Designing a minibinder against an Actinomycetota TIR domain-containing protein

The target is a TIR domain-containing protein from Actinomycetota: MARNIFLSFHQADELEVNIWRRRFGGYFNEIRSLGLSEYGDDFADHIESGDSDYVMRKIREDKIAGTSCTVVLIGKCTWARRYVDWEIAATLRNFNDSQRGGLIAVQLPGAQDNGWSKLPPRLDLNVERDNGVDVGYARFYPPAPSDGTIAQWVEDAVARRDTLDPATGSTTGLMVRSRSCE

The starting minibinder is: NEEDEEKMKEYNKKFSKIEERVKELREKAKKVTDEKDKKKIEELLKLVKIFKAWYLNYVSENPGNPDFSEIEFYLEALEIILKAIEEIVSK

All structures and outcomes here come from a prediction model, not from measurement, and real binding may differ.

1. The first round makes the binder replacements Y58->H/F73->H, and the result scores above the starting design. In helix 3, F73 lies against the target's I19 and R23, while the smaller, more polar histidine keeps only R23. Position 58, in helix 2, has no steady contact with the target before or after. These contacts do not explain the gain, and neither replacement can be credited alone. Both carry forward into the parent, the best design so far.

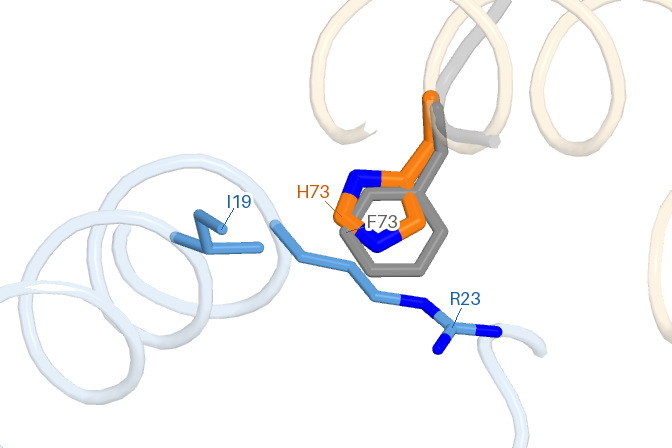
F73->H beside target I19 and R23, with the old side chain gray, the new one orange and target residues blue. Dashes in these pictures mark polar contacts in a single prediction; only those that persist from model to model count as bonds in the text.

2. With E70->H/I81->M, the design is far less likely to bind, by the model. The binder's E70 forms a salt bridge with target R23 and hydrogen bonds with target S146; histidine manages only a hydrogen bond to R23. Methionine at 81 still meets target I19, and binder L44 gains contact with target L15, so the lost charge pair is the likelier cause.

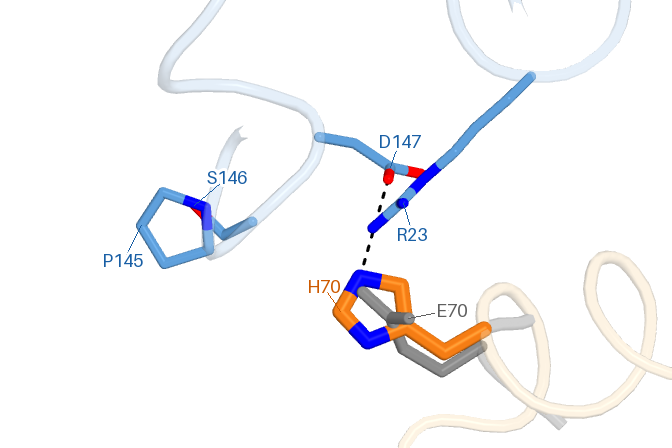
E70->H with target R23, P145, S146 and D147.

3. S69->T/E76->D scores above the parent. Both sit in helix 3. Threonine grazes target D147, where serine had no steady partner, and aspartate preserves the salt bridge to target R22. The shorter acid may hold that bridge with less flexibility to give up, though its effect cannot be separated from the threonine's. The parent now takes on both replacements.

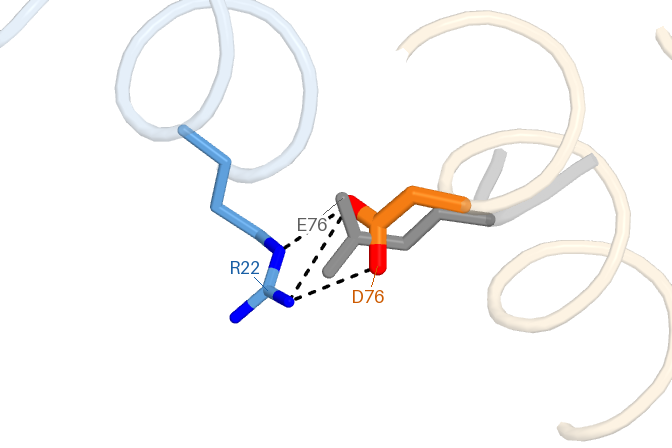
E76->D beside target R22.

4. F51->R/H73->Q falls far below the parent. The binder's F51, in helix 2, rests against target I19 and P109, and its H73 against target R23. The model cannot place the variant reliably, so the new contacts are unknown. Plausibly, arginine is a poor substitute for a ring covering nonpolar surface, although the glutamine may contribute.

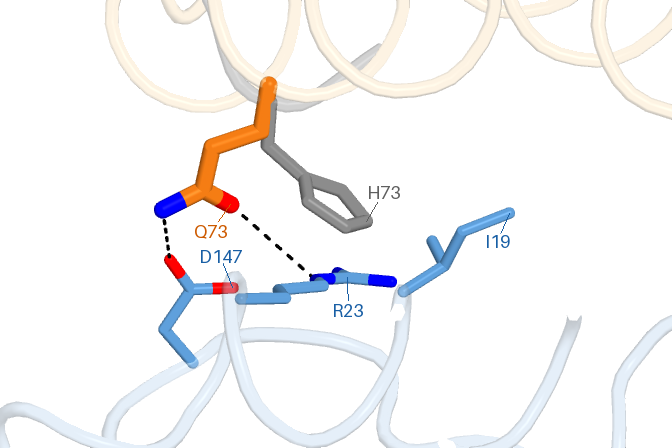
H73->Q with target I19, R23 and D147.

5. After K52->S/E70->D, the design scores about level with the parent, which is kept. Neither residue at 52 engages the target steadily. Aspartate at 70 retains the salt bridge to target R23 and stays near the like charge of target D147, but loses the glutamate's hydrogen bond to the D147 backbone. This suggests that the charge pair matters more than that hydrogen bond.

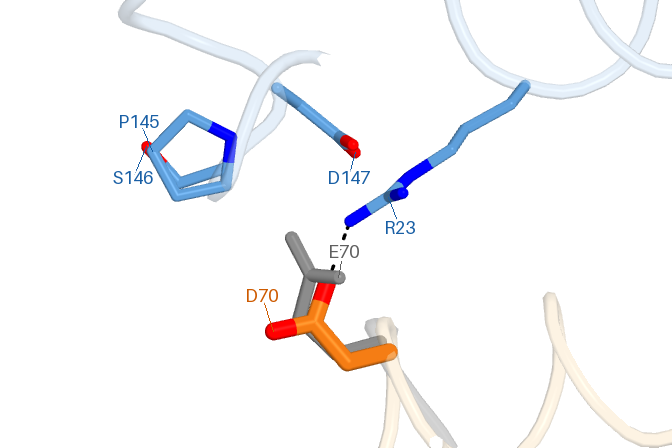
E70->D with target R23, P145, S146 and D147.

6. Y74->I/I81->K makes binding much less likely, by the model, and leaves the binder's placement uncertain. In the parent, helix 3 brushes target R23 and P145 with Y74 and presses on target I19 with I81. Lysine would bring a charge to that hydrophobic contact, which may be the trouble, though losing the tyrosine could also count.

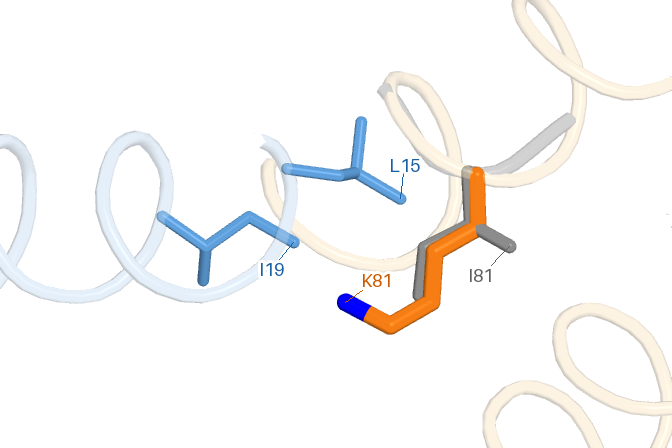
I81->K overlaid on the parent's pose, with target L15 and I19.

7. The pair L44->I/Y74->P scores far below the parent. No dependable binding mode emerges, although both original residues are peripheral: L44 just reaches target L15, and Y74 skims target R23 and P145. Proline lacks the backbone amide hydrogen that a helix uses, so I suspect a disturbance of helix 3.

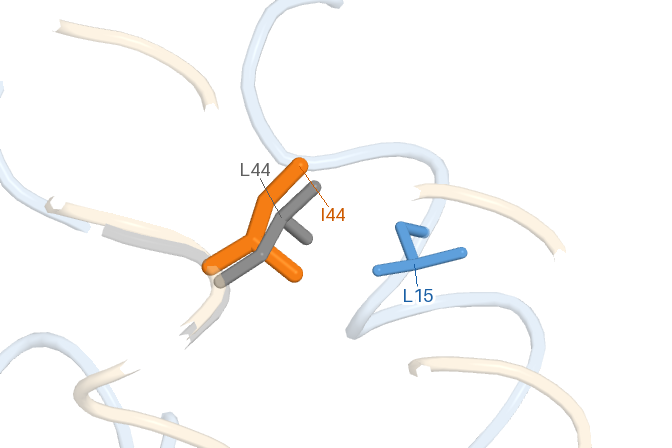
L44->I overlaid on the parent's pose, beside target L15.

8. By the model, E70->P/A77->K is far less likely to bind, and its position on the target is unresolved. Proline removes the acid that pairs with target R23 and may distort helix 3. Lysine puts a long, charged side chain where alanine fits against target I19. Either could be enough.

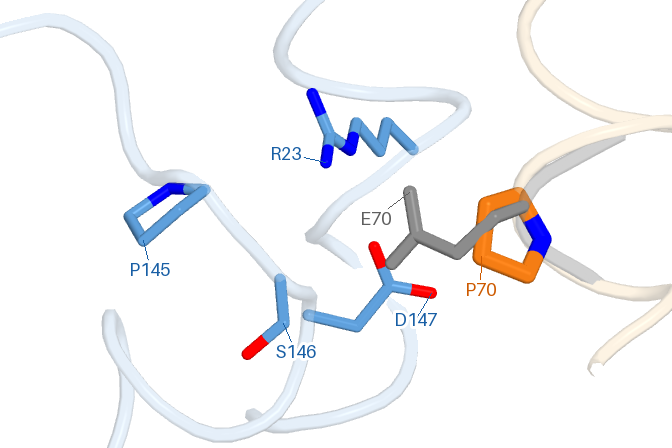
E70->P overlaid on the parent's pose, with target R23, P145, S146 and D147.

9. I50->M/A84->L lands far below the parent, with no trustworthy docking. The binder's I50, in helix 2, sits against target P109, while its A84, in helix 3, lightly contacts target L15. Both replacements remain hydrophobic, so shape may be at issue: methionine is more flexible than branched isoleucine, and leucine needs more room than alanine.

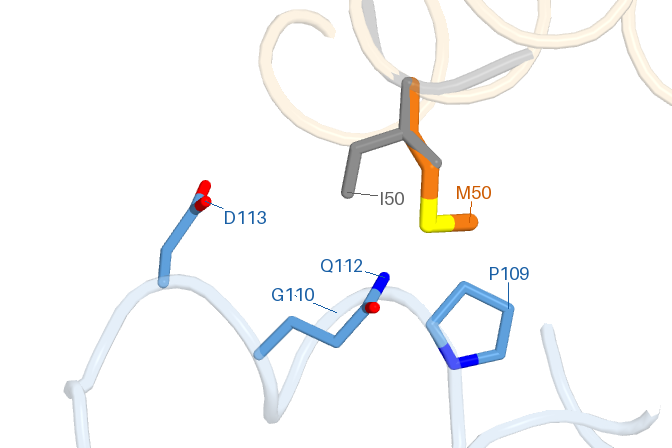
I50->M overlaid on the parent's pose, with target P109, G110, Q112 and D113.

10. For E70->Q/A84->T, the model finds binding much less likely. The binder shifts, leaving Q70 in faint contact with target E38 and T84 with target Y54. Binder L47 comes off target P109, and binder I80 off target L15. Glutamine has roughly the shape of glutamate without its charge, which fits an anchoring role for the bridge to target R23, although the threonine may share the blame.

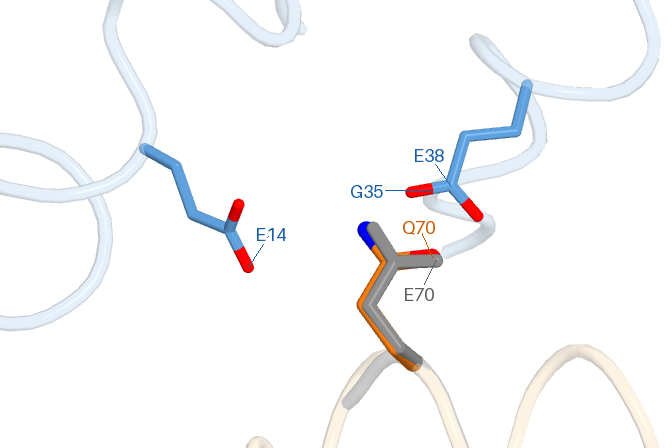
E70->Q with target E14, G35 and E38, the parent overlaid on the variant's pose.

11. T69->Y/A84->Y scores far below the parent. Two small helix 3 residues that only graze the target, at its D147 and L15 respectively, become large aromatics. Crowding is a reasonable guess, but the predicted complex is too uncertain to show it.

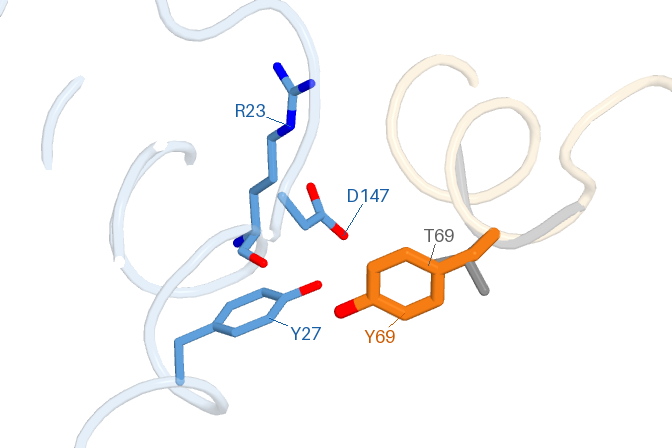
T69->Y overlaid on the parent's pose, with target R23, Y27 and D147.

12. With K46->Y/D76->L, predicted binding becomes far less likely, and the model settles on no clear arrangement. The parent's K46, in helix 2, is just within reach of target D113, and its D76 bridges to target R22. Both replacements remove a charge that faces an opposite one, which probably costs electrostatic complementarity.

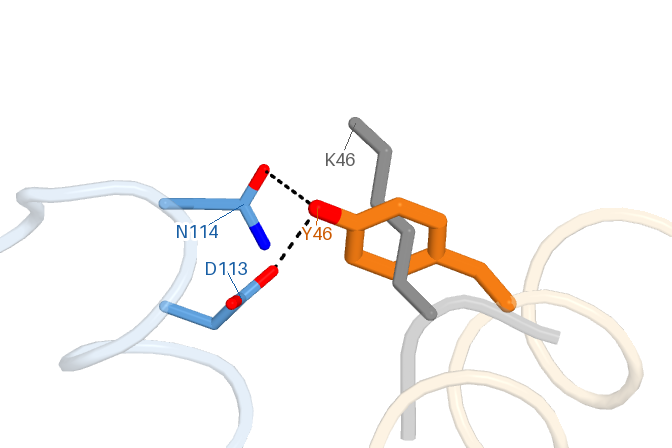
K46->Y with target D113 and N114.

13. I50->F/I80->M comes out far below the parent. Yet phenylalanine still meets target P109, and methionine keeps the isoleucine's contacts with target L15, I19 and R22 while adding N18. Binder E70 even gains a hydrogen bond to target S146 and escapes the nearby charge of target D147. The contacts do not account for this result.

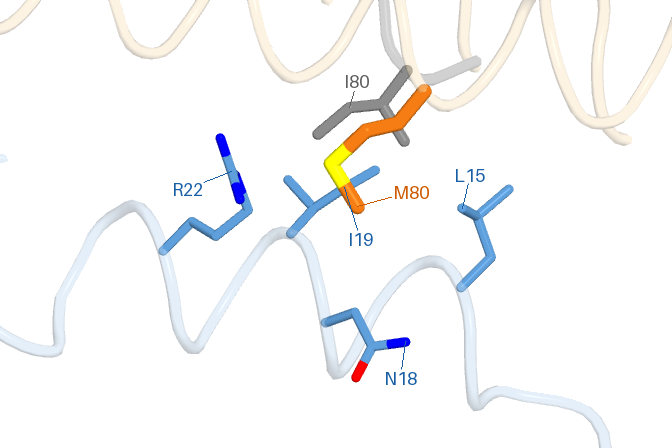
I80->M with target L15, N18, I19 and R22.

14. L44->D/D76->L scores below the parent. Position 44 stays at the fringe of target L15, and leucine at 76 leans on target R22 in place of the salt bridge. Nearby, binder I50 gains target D113 and binder I81 gains target L15, while binder L47 and I80 lose target P109 and L15 respectively. Nonpolar contact may be a poor trade for the charge pair. The drop is milder than in round 12, which shares D76->L, so the accompanying replacement matters too.

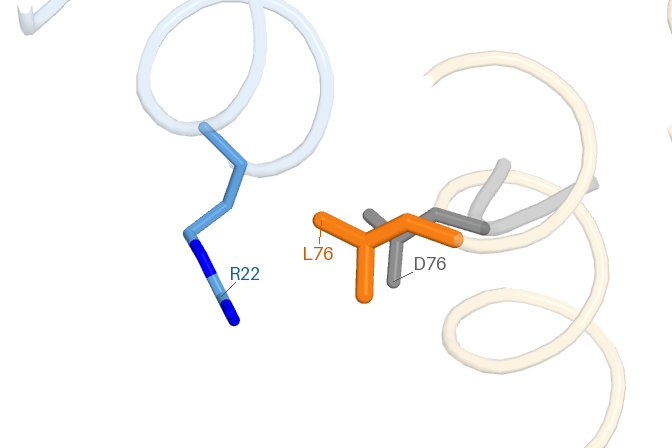
D76->L beside target R22.

15. The model rates E70->G/I80->W much less likely to bind and cannot position it with confidence. Glycine gives up the bridge to target R23 and tends to loosen helices. Tryptophan may also be too large for the space that I80 fills among target L15, I19 and R22.

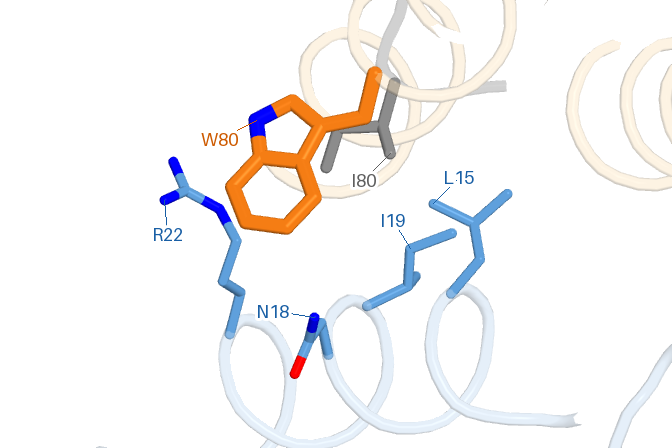
I80->W with target L15, N18, I19 and R22.

16. K46->R/F51->I drops far below the parent, without a reliable complex. Arginine preserves the positive charge that lay near target D113, whereas isoleucine removes the ring spanning target I19 and P109. Together with round 4, this points to a need for F51, although neither round changes it alone.

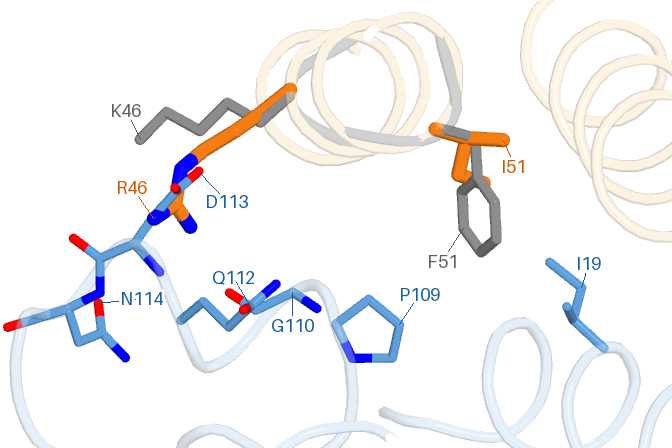
K46->R/F51->I overlaid on the parent's pose, with target I19, P109, G110, Q112, D113 and N114.

17. E70->H/D76->W is far less likely to bind, according to the model. Its own contacts are uncertain, but it lacks both acids that pair with target R23 and R22. Two rings with little or no charge presumably cannot satisfy those neighbouring arginines as carboxylates do.

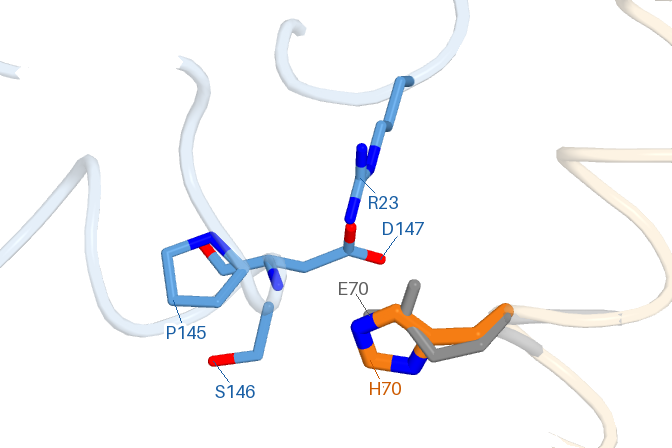
E70->H overlaid on the parent's pose, with target R23, P145, S146 and D147.

18. I50->T/A77->M scores far below the parent and has no convincing placement. Threonine offers target P109 less nonpolar surface than isoleucine does, and methionine adds bulk where alanine approaches target I19. As in round 8, a long side chain at 77 may hold helix 3 away from the target.

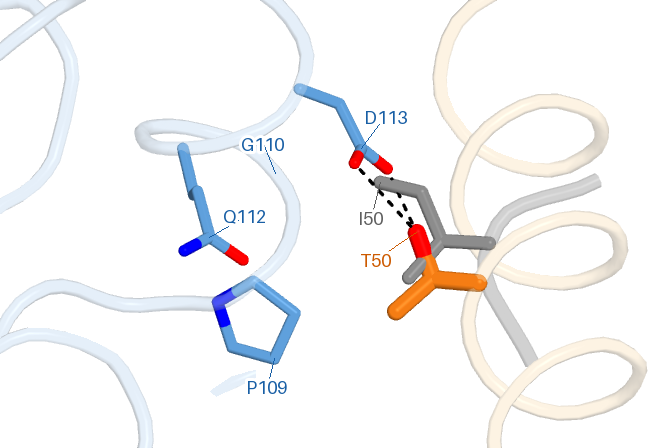
I50->T with target P109, G110, Q112 and D113.

The best design overall is the one from round 3, carrying Y58->H/S69->T/F73->H/E76->D. It scores above the start, and its interface is predicted with confidence: NEEDEEKMKEYNKKFSKIEERVKELREKAKKVTDEKDKKKIEELLKLVKIFKAWYLNHVSENPGNPDFTEIEHYLDALEIILKAIEEIVSK

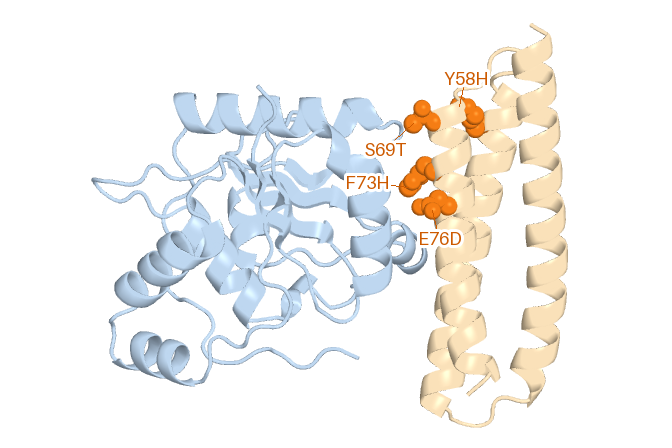
The final complex, with the target pale blue, the binder pale orange and side chains that differ from the start as orange spheres.

The predictions favor a binder that covers the target's nonpolar surface with two helices. From helix 2, L47, I50, F51 and W54 gather around target P109, with L47 also reaching target E16, F51 target I19 and W54 target P143. From helix 3, A77, I80 and I81 surround target I19, with I80 extending to target L15 and R22. The preferred pattern appears to be an aromatic ring at 51, isoleucines at 50, 80 and 81, and small residues at 77 and 84.

Beside this patch, the predictions favor an acid for each of two target arginines: glutamate or aspartate at binder position 70 for R23, and an acid at 76, aspartate in the best design, for R22. The binder's H73 also lies against R23. Because replacements come in pairs throughout, each single-position preference is an inference. On that evidence, avoid neutralizing either acid, adding charge or bulk to the hydrophobic contacts, and putting proline or glycine in helix 3.